# Fitting an antibody to a helical patch of DNA ligase

This site on a segment of Enterobacteriaceae DNA ligase poses a problem of mixed chemistry. Its helices and loops place glutamates and arginines among histidines, threonines and hydrophobic side chains, so a binder has to cover nonpolar surface without stranding polar groups. All structures and outcomes here are computed predictions, not assay results.

Target sequence: MEPIEQQLTELRTTLRHHEYLYHVMDAPEIPDAEYDRLMRELRELEAQRPDLITPDSPTQRVARRR

Starting antibody Fv: VH: QVQLQESGPGLVKPSETLSLTCTVSGGSISSSTSQWGWIRQPPGKGLEWIGSIHFFGITLYNPSLKSRVTISVDTSKNQFSLKMNSMTAADTAVYYCARGKFTPGPGVPDIFSLYFDYWGQGTLVTVSS VL: QSALTQPPSVSGAPGQRVAISCTGSSADIGSGLIVHWYQQLPRTAPKLLIYGNDKRPSGVPDRFSGSQSGTSASLVITGLQPEDEADYFCQSYVLRIGLSVFGTGTKVTVL

H: and L: mark the antibody's heavy and light chains, each numbered sequentially, and unprefixed residues belong to the target. Each mutant is built on and compared with the baseline, the best design so far.

## H:Ser32Trp, H:Phe102Trp and L:Leu95Ile

H:Ser32 hydrogen-bonds to Arg37 and touches Leu38, H:Phe102 lies against Thr13 and His17, and L:Leu95 meets Tyr20. The mutant ranks lower and has no reliable pose. Two bulky indoles may crowd the helices, but the edits cannot be separated.

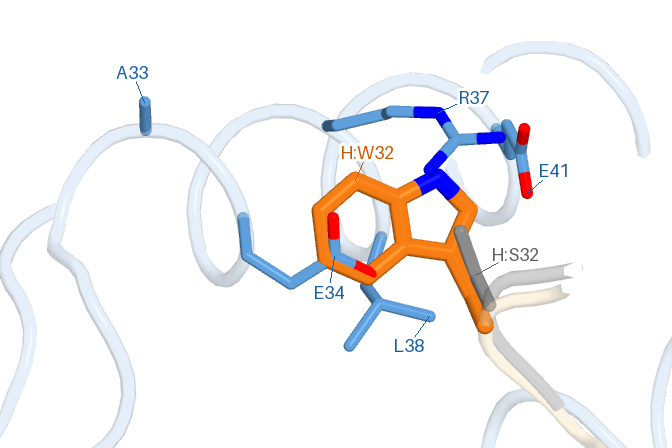
H:Ser32Trp is overlaid on the baseline pose near Arg37, Leu38 and Glu41, with the old side chain gray, the new one orange and target residues blue. Dashes in these pictures mark polar contacts in a single prediction; some don't hold up in repeat predictions, and the text doesn't count them.

## H:Lys101Gly, L:Leu95Tyr and L:Arg96Lys

H:Lys101 forms a salt bridge with Glu10, L:Leu95 rests on Tyr20, and L:Arg96 grazes Tyr20 and Met25. Predicted affinity falls. The pose is uncertain, but glycine cannot pair with Glu10, which is one plausible cost.

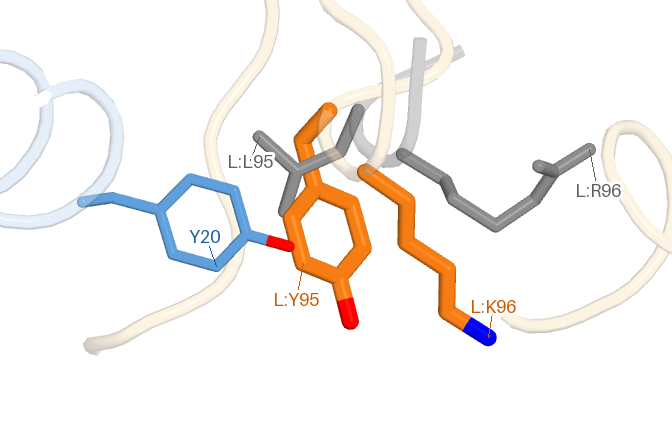
L:Leu95Tyr and L:Arg96Lys are shown with Tyr20.

## H:His54Gln, H:Phe55Tyr and L:Gly98Ile

H:His54 sits against His18 and H:Phe55 against Glu34, while L:Gly98 only brushes Met25. Computed binding goes up sharply, and this becomes the baseline.

H:Gln54 hydrogen-bonds to His18, H:Tyr55 hydrogen-bonds to Glu34 and Arg37, and L:Ile98 covers Leu21 and Val24. H:Ser32 also gains a bond to Glu41. Each edit suits its surroundings, with polar groups meeting polar partners and an aliphatic side chain filling a hydrophobic patch, so any of them may contribute.

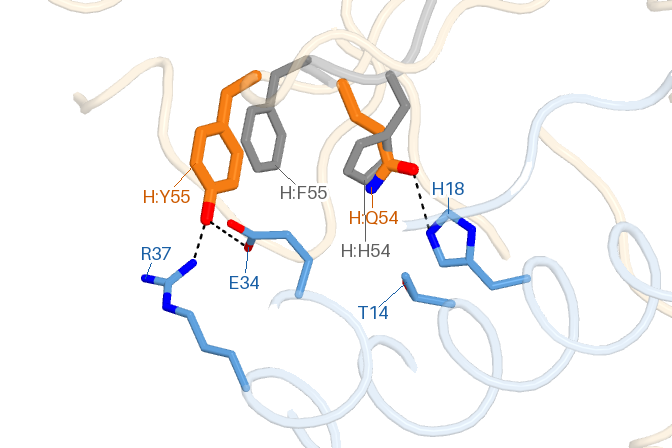
H:Phe55Tyr and H:His54Gln are shown with Thr14, His18, Glu34 and Arg37.

## H:Gln54Tyr and H:Phe56Tyr

H:Gln54 bonds to His18, and H:Phe56 nestles against Ile30, Pro31 and Glu34. The pair is predicted to strengthen binding and is carried forward.

H:Tyr54 lies across Thr14 and His18, while H:Tyr56 now supplies the hydrogen bond to His18 and also contacts Ile30 and Glu34. H:Thr33 gains a bond to Glu10. The likely benefit is more ring surface around His18 without losing its polar partner.

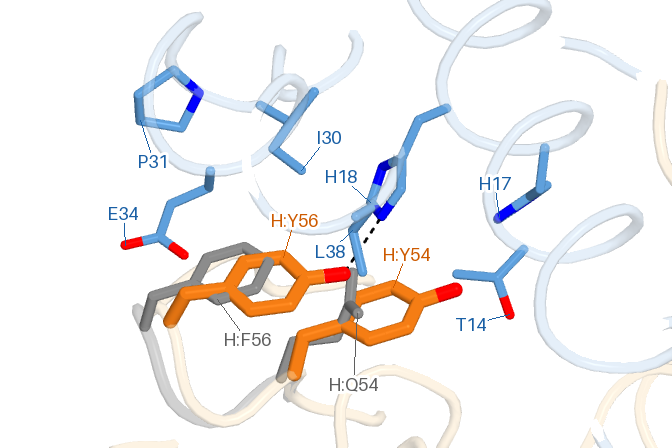
H:Phe56Tyr and H:Gln54Tyr are shown with Thr14, His18, Ile30 and Glu34.

## H:Thr33Val, H:Tyr55Phe and L:Leu95Asp

H:Thr33 bonds to Glu10 and touches Leu11, H:Tyr55 only skims Glu34 and Arg37 in this baseline, and L:Leu95 contacts Tyr20. Predicted affinity falls steeply.

H:Val33 keeps the packing but loses the hydrogen bond, H:Phe55 leans on Glu34, and L:Asp95 puts a charge against Tyr20. The bonds from H:Ser32 to Glu41 and L:Tyr93 to His17 also disappear. Removing hydroxyls beside charged residues and placing a carboxylate against a ring could both be costly.

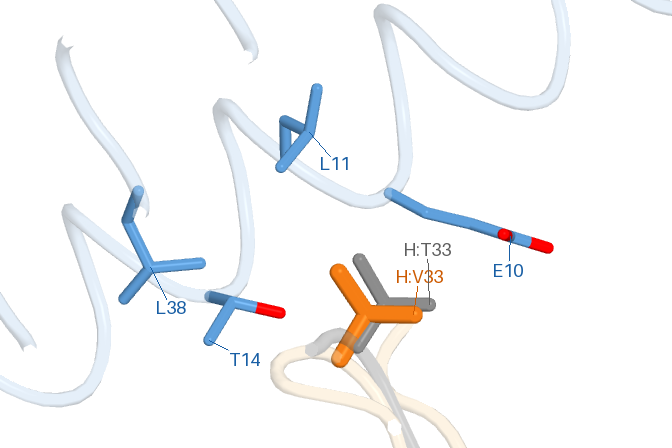
H:Thr33Val is shown with Glu10, Leu11, Thr14 and Leu38.

## H:Tyr56Arg, H:Ile58Phe and H:Phe102Asn

H:Tyr56 bonds to His18 and touches Ile30 and Glu34, H:Ile58 meets Pro28 and Ile30, and H:Phe102 covers Thr13 and His17. The mutant ranks far lower, with no dependable pose. Trading two well-packed rings for polar side chains probably sacrifices too much buried surface.

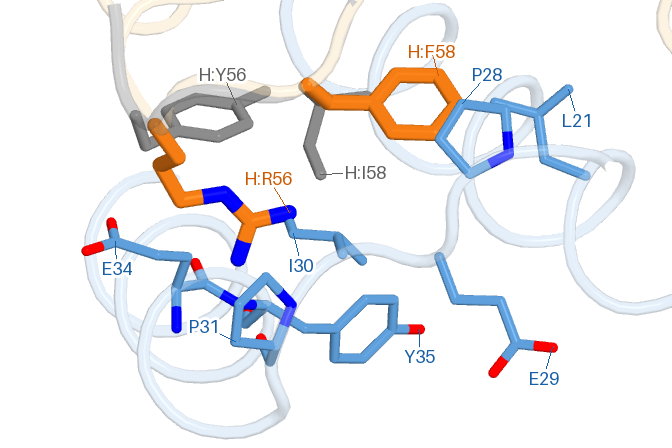
H:Ile58Phe and H:Tyr56Arg are overlaid on the baseline pose near Pro28, Ile30 and Glu34.

## H:Tyr54His, H:Phe102His and H:Tyr115Met

H:Tyr54 rests on Thr14 and His18, H:Phe102 rests on Thr13 and His17, and H:Tyr115 has only marginal contact with Gln6 and Glu10. Computed binding drops a long way. No trustworthy pose emerges, though the smaller, more polar imidazoles may cover this helix less well.

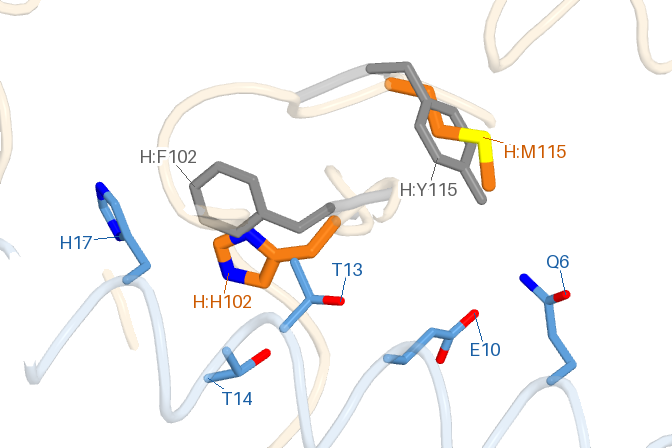
H:Phe102His and H:Tyr115Met are overlaid on the baseline pose near Gln6, Glu10, Thr13 and His17.

## H:Phe102Tyr and H:Thr103Val

H:Phe102 contacts Thr13 and His17, and its neighbor H:Thr103 just reaches Thr13. These edits are predicted to impair binding severely.

H:Tyr102 keeps the packing and adds a hydrogen bond to His17, while H:Val103 stays peripheral. H:Tyr54 and H:Tyr55 gain bonds too, although H:Thr33 loses its bond to Glu10. The contacts do not explain so large a loss.

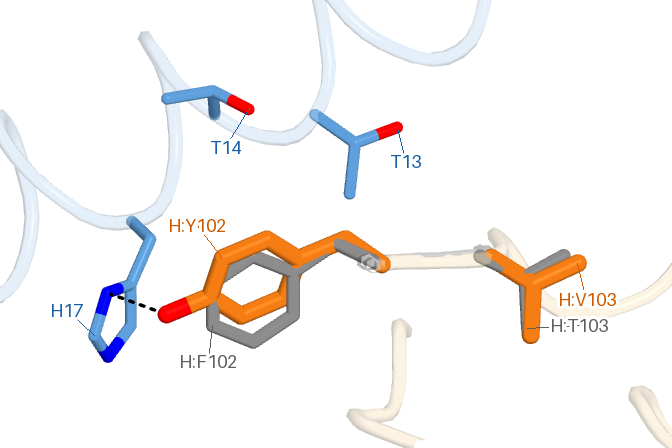
H:Phe102Tyr and H:Thr103Val are shown with Thr13, Thr14 and His17.

## H:Ser32Asn and H:Asp110Ala

H:Ser32 bonds to Glu41, and H:Asp110 lightly touches Arg16. The mutant ranks much lower and cannot be placed with confidence. Asparagine may be too large here, or the aspartate may help through charge or loop shape.

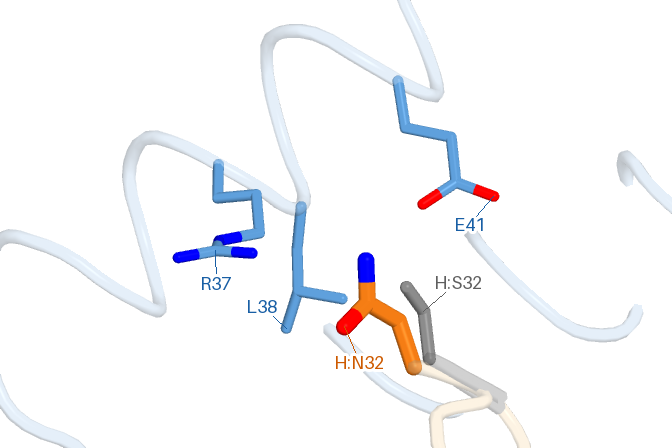
H:Ser32Asn is overlaid on the baseline pose near Arg37, Leu38 and Glu41.

## H:Thr103Val, L:Arg96Ser and L:Leu99Ser

H:Thr103 grazes Thr13, L:Arg96 grazes Tyr20, and L:Leu99 has no lasting target contact. Predicted affinity rises, making this the new baseline.

L:Ser96 still only brushes Tyr20, and the other two make no stable contact. Elsewhere, H:Tyr54 bonds to His17 and L:Ile98 contacts Val24, so the effect may be indirect, though that same bond also appears in lower-ranked mutants. Since H:Val103 is tolerated here, H:Phe102Tyr becomes the likelier cause of that pair's earlier loss.

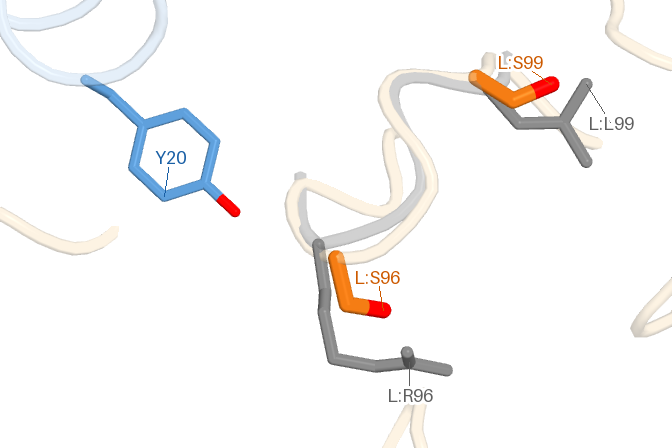
L:Arg96Ser and L:Leu99Ser are shown with Tyr20.

## H:Gln35Ile, L:Gly30Ser and L:Gly32Ser

H:Gln35 is in faint contact with His17, and neither glycine engages the target. Computed binding is essentially unchanged, so the baseline stays. None of the new side chains holds a contact, which probably explains the indifference.

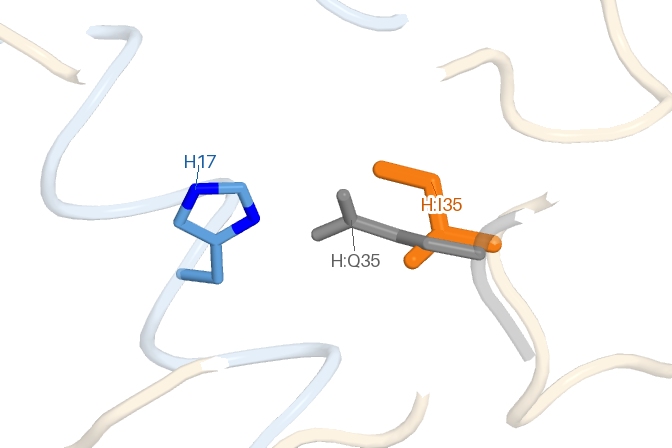
H:Gln35Ile is shown with His17.

## H:Tyr55Glu, H:Pro104Met and L:Tyr93Leu

H:Tyr55 bonds to Arg37, H:Pro104 sits on Thr9, and L:Tyr93 both touches and bonds to His17. The combination is predicted to weaken binding greatly.

H:Glu55 forms a salt bridge with Arg37 but lies close to the like-charged Glu34. H:Met104 contacts Arg16 instead of Thr9, and L:Leu93 loses His17. Repulsion, a looser loop and the missing bond may all outweigh the new ion pair.

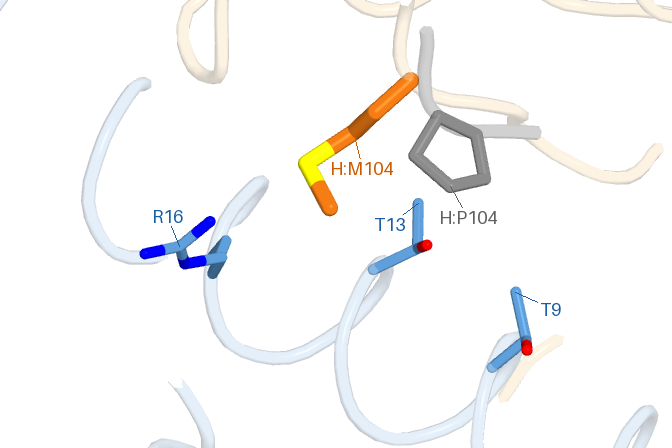
H:Pro104Met is shown with Thr9, Thr13 and Arg16.

## L:Gly32Ser, L:Asp54Ser and L:Lys55Arg

None of the three original residues has a persistent target contact. The mutant ranks about level with the baseline and is not adopted. Only L:Arg55 reaches the target, brushing Met1, apparently too lightly to matter.

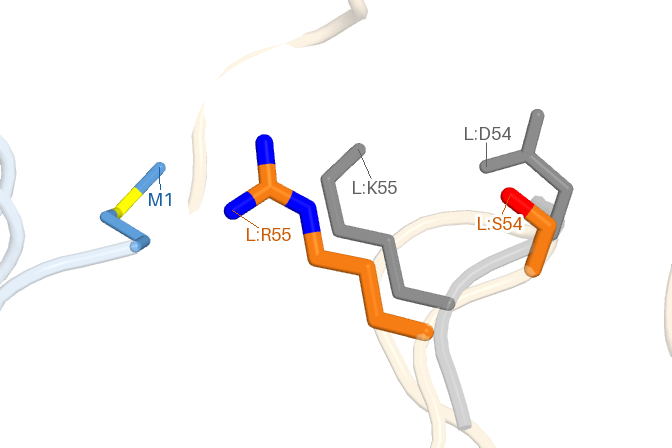
L:Lys55Arg and L:Asp54Ser are shown with Met1.

## L:Gly30Ser, L:Lys55Arg and L:Val94Ile

These residues also lack stable contacts with the target. Predicted affinity holds steady, and the baseline stands. L:Arg55 again grazes Met1 and L:Ile98 picks up Tyr20, with no evident benefit.

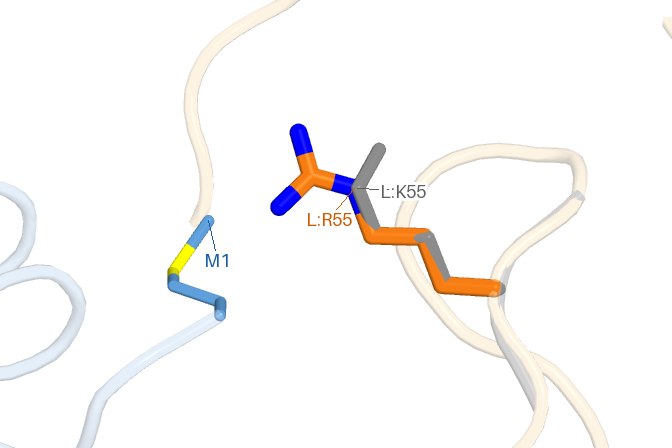
L:Lys55Arg is shown with Met1.

## H:Ser32Asn, H:Pro104Ser and H:Asp110Tyr

H:Ser32 bonds to Glu41, H:Pro104 contacts Thr9, and H:Asp110 skims Arg16. Computed binding goes down heavily.

H:Asn32 bonds to both Arg37 and Glu41 and touches Leu38, but H:Ser104 only grazes Thr13 and H:Tyr110 makes no lasting contact. H:Tyr54 loses its bond to His17, and H:Ile58 and H:Leu60 leave Pro28. A more flexible CDR-H3 or a shift caused by asparagine could be responsible.

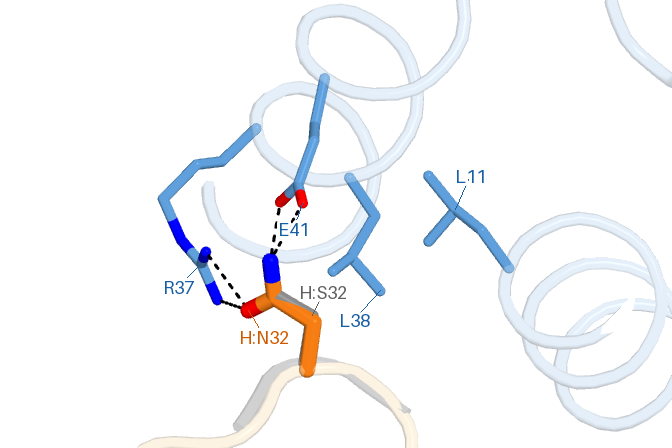
H:Ser32Asn is shown with Leu11, Arg37, Leu38 and Glu41.

## The final design

The best design comes from the H:Thr103Val, L:Arg96Ser and L:Leu99Ser mutant, and also carries H:His54Tyr, H:Phe55Tyr, H:Phe56Tyr and L:Gly98Ile. It ranks far higher than the start, with a confidently predicted interface.

Final sequence: VH: QVQLQESGPGLVKPSETLSLTCTVSGGSISSSTSQWGWIRQPPGKGLEWIGSIYYYGITLYNPSLKSRVTISVDTSKNQFSLKMNSMTAADTAVYYCARGKFVPGPGVPDIFSLYFDYWGQGTLVTVSS VL: QSALTQPPSVSGAPGQRVAISCTGSSADIGSGLIVHWYQQLPRTAPKLLIYGNDKRPSGVPDRFSGSQSGTSASLVITGLQPEDEADYFCQSYVLSIISSVFGTGTKVTVL

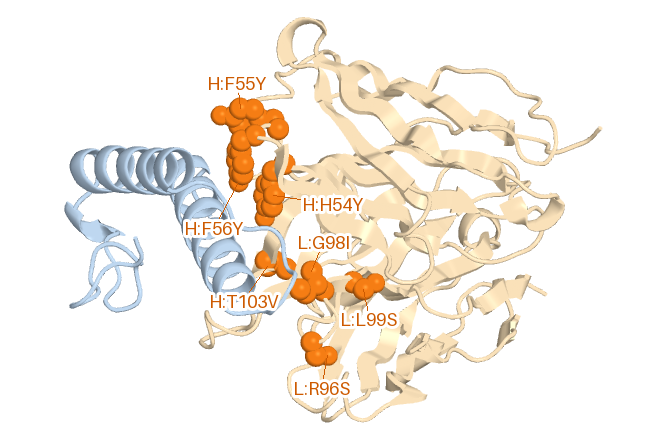
The whole complex shows the target in pale blue, the binder in pale orange and side chains changed from the start as orange spheres.

## What this target wants

The predictions favor aromatic cover over the helix bearing Thr13, His17 and His18. H:Tyr54, H:Tyr56 and L:Tyr93 combine ring packing with hydrogen bonds to the histidines, while H:Phe102 and H:Phe112 supply nonpolar rings. Every mutant replacing H:Phe102, whether with Trp, Asn, His or Tyr, ranks lower, although always alongside other edits.

Around that core, the favored pattern is small hydroxyl residues at H:32 and H:33 for Glu41 and Glu10, lysine at H:101 for Glu10, and a neutral tyrosine at H:55 between Glu34 and Arg37. Aliphatic side chains suit H:58, H:60, L:95 and L:98, covering Pro28, Ile30, Tyr20, Leu21 and Val24, and proline suits H:104 against Thr9.

The predictions argue against larger residues at H:32, acids at H:55 or L:95, and replacing H:Pro104, with the caveat that no edit is tested alone. Edits in the outlying CDR-L1 and CDR-L2 change little, and an added hydrogen bond or salt bridge is not enough to favor a design that gives up fit elsewhere.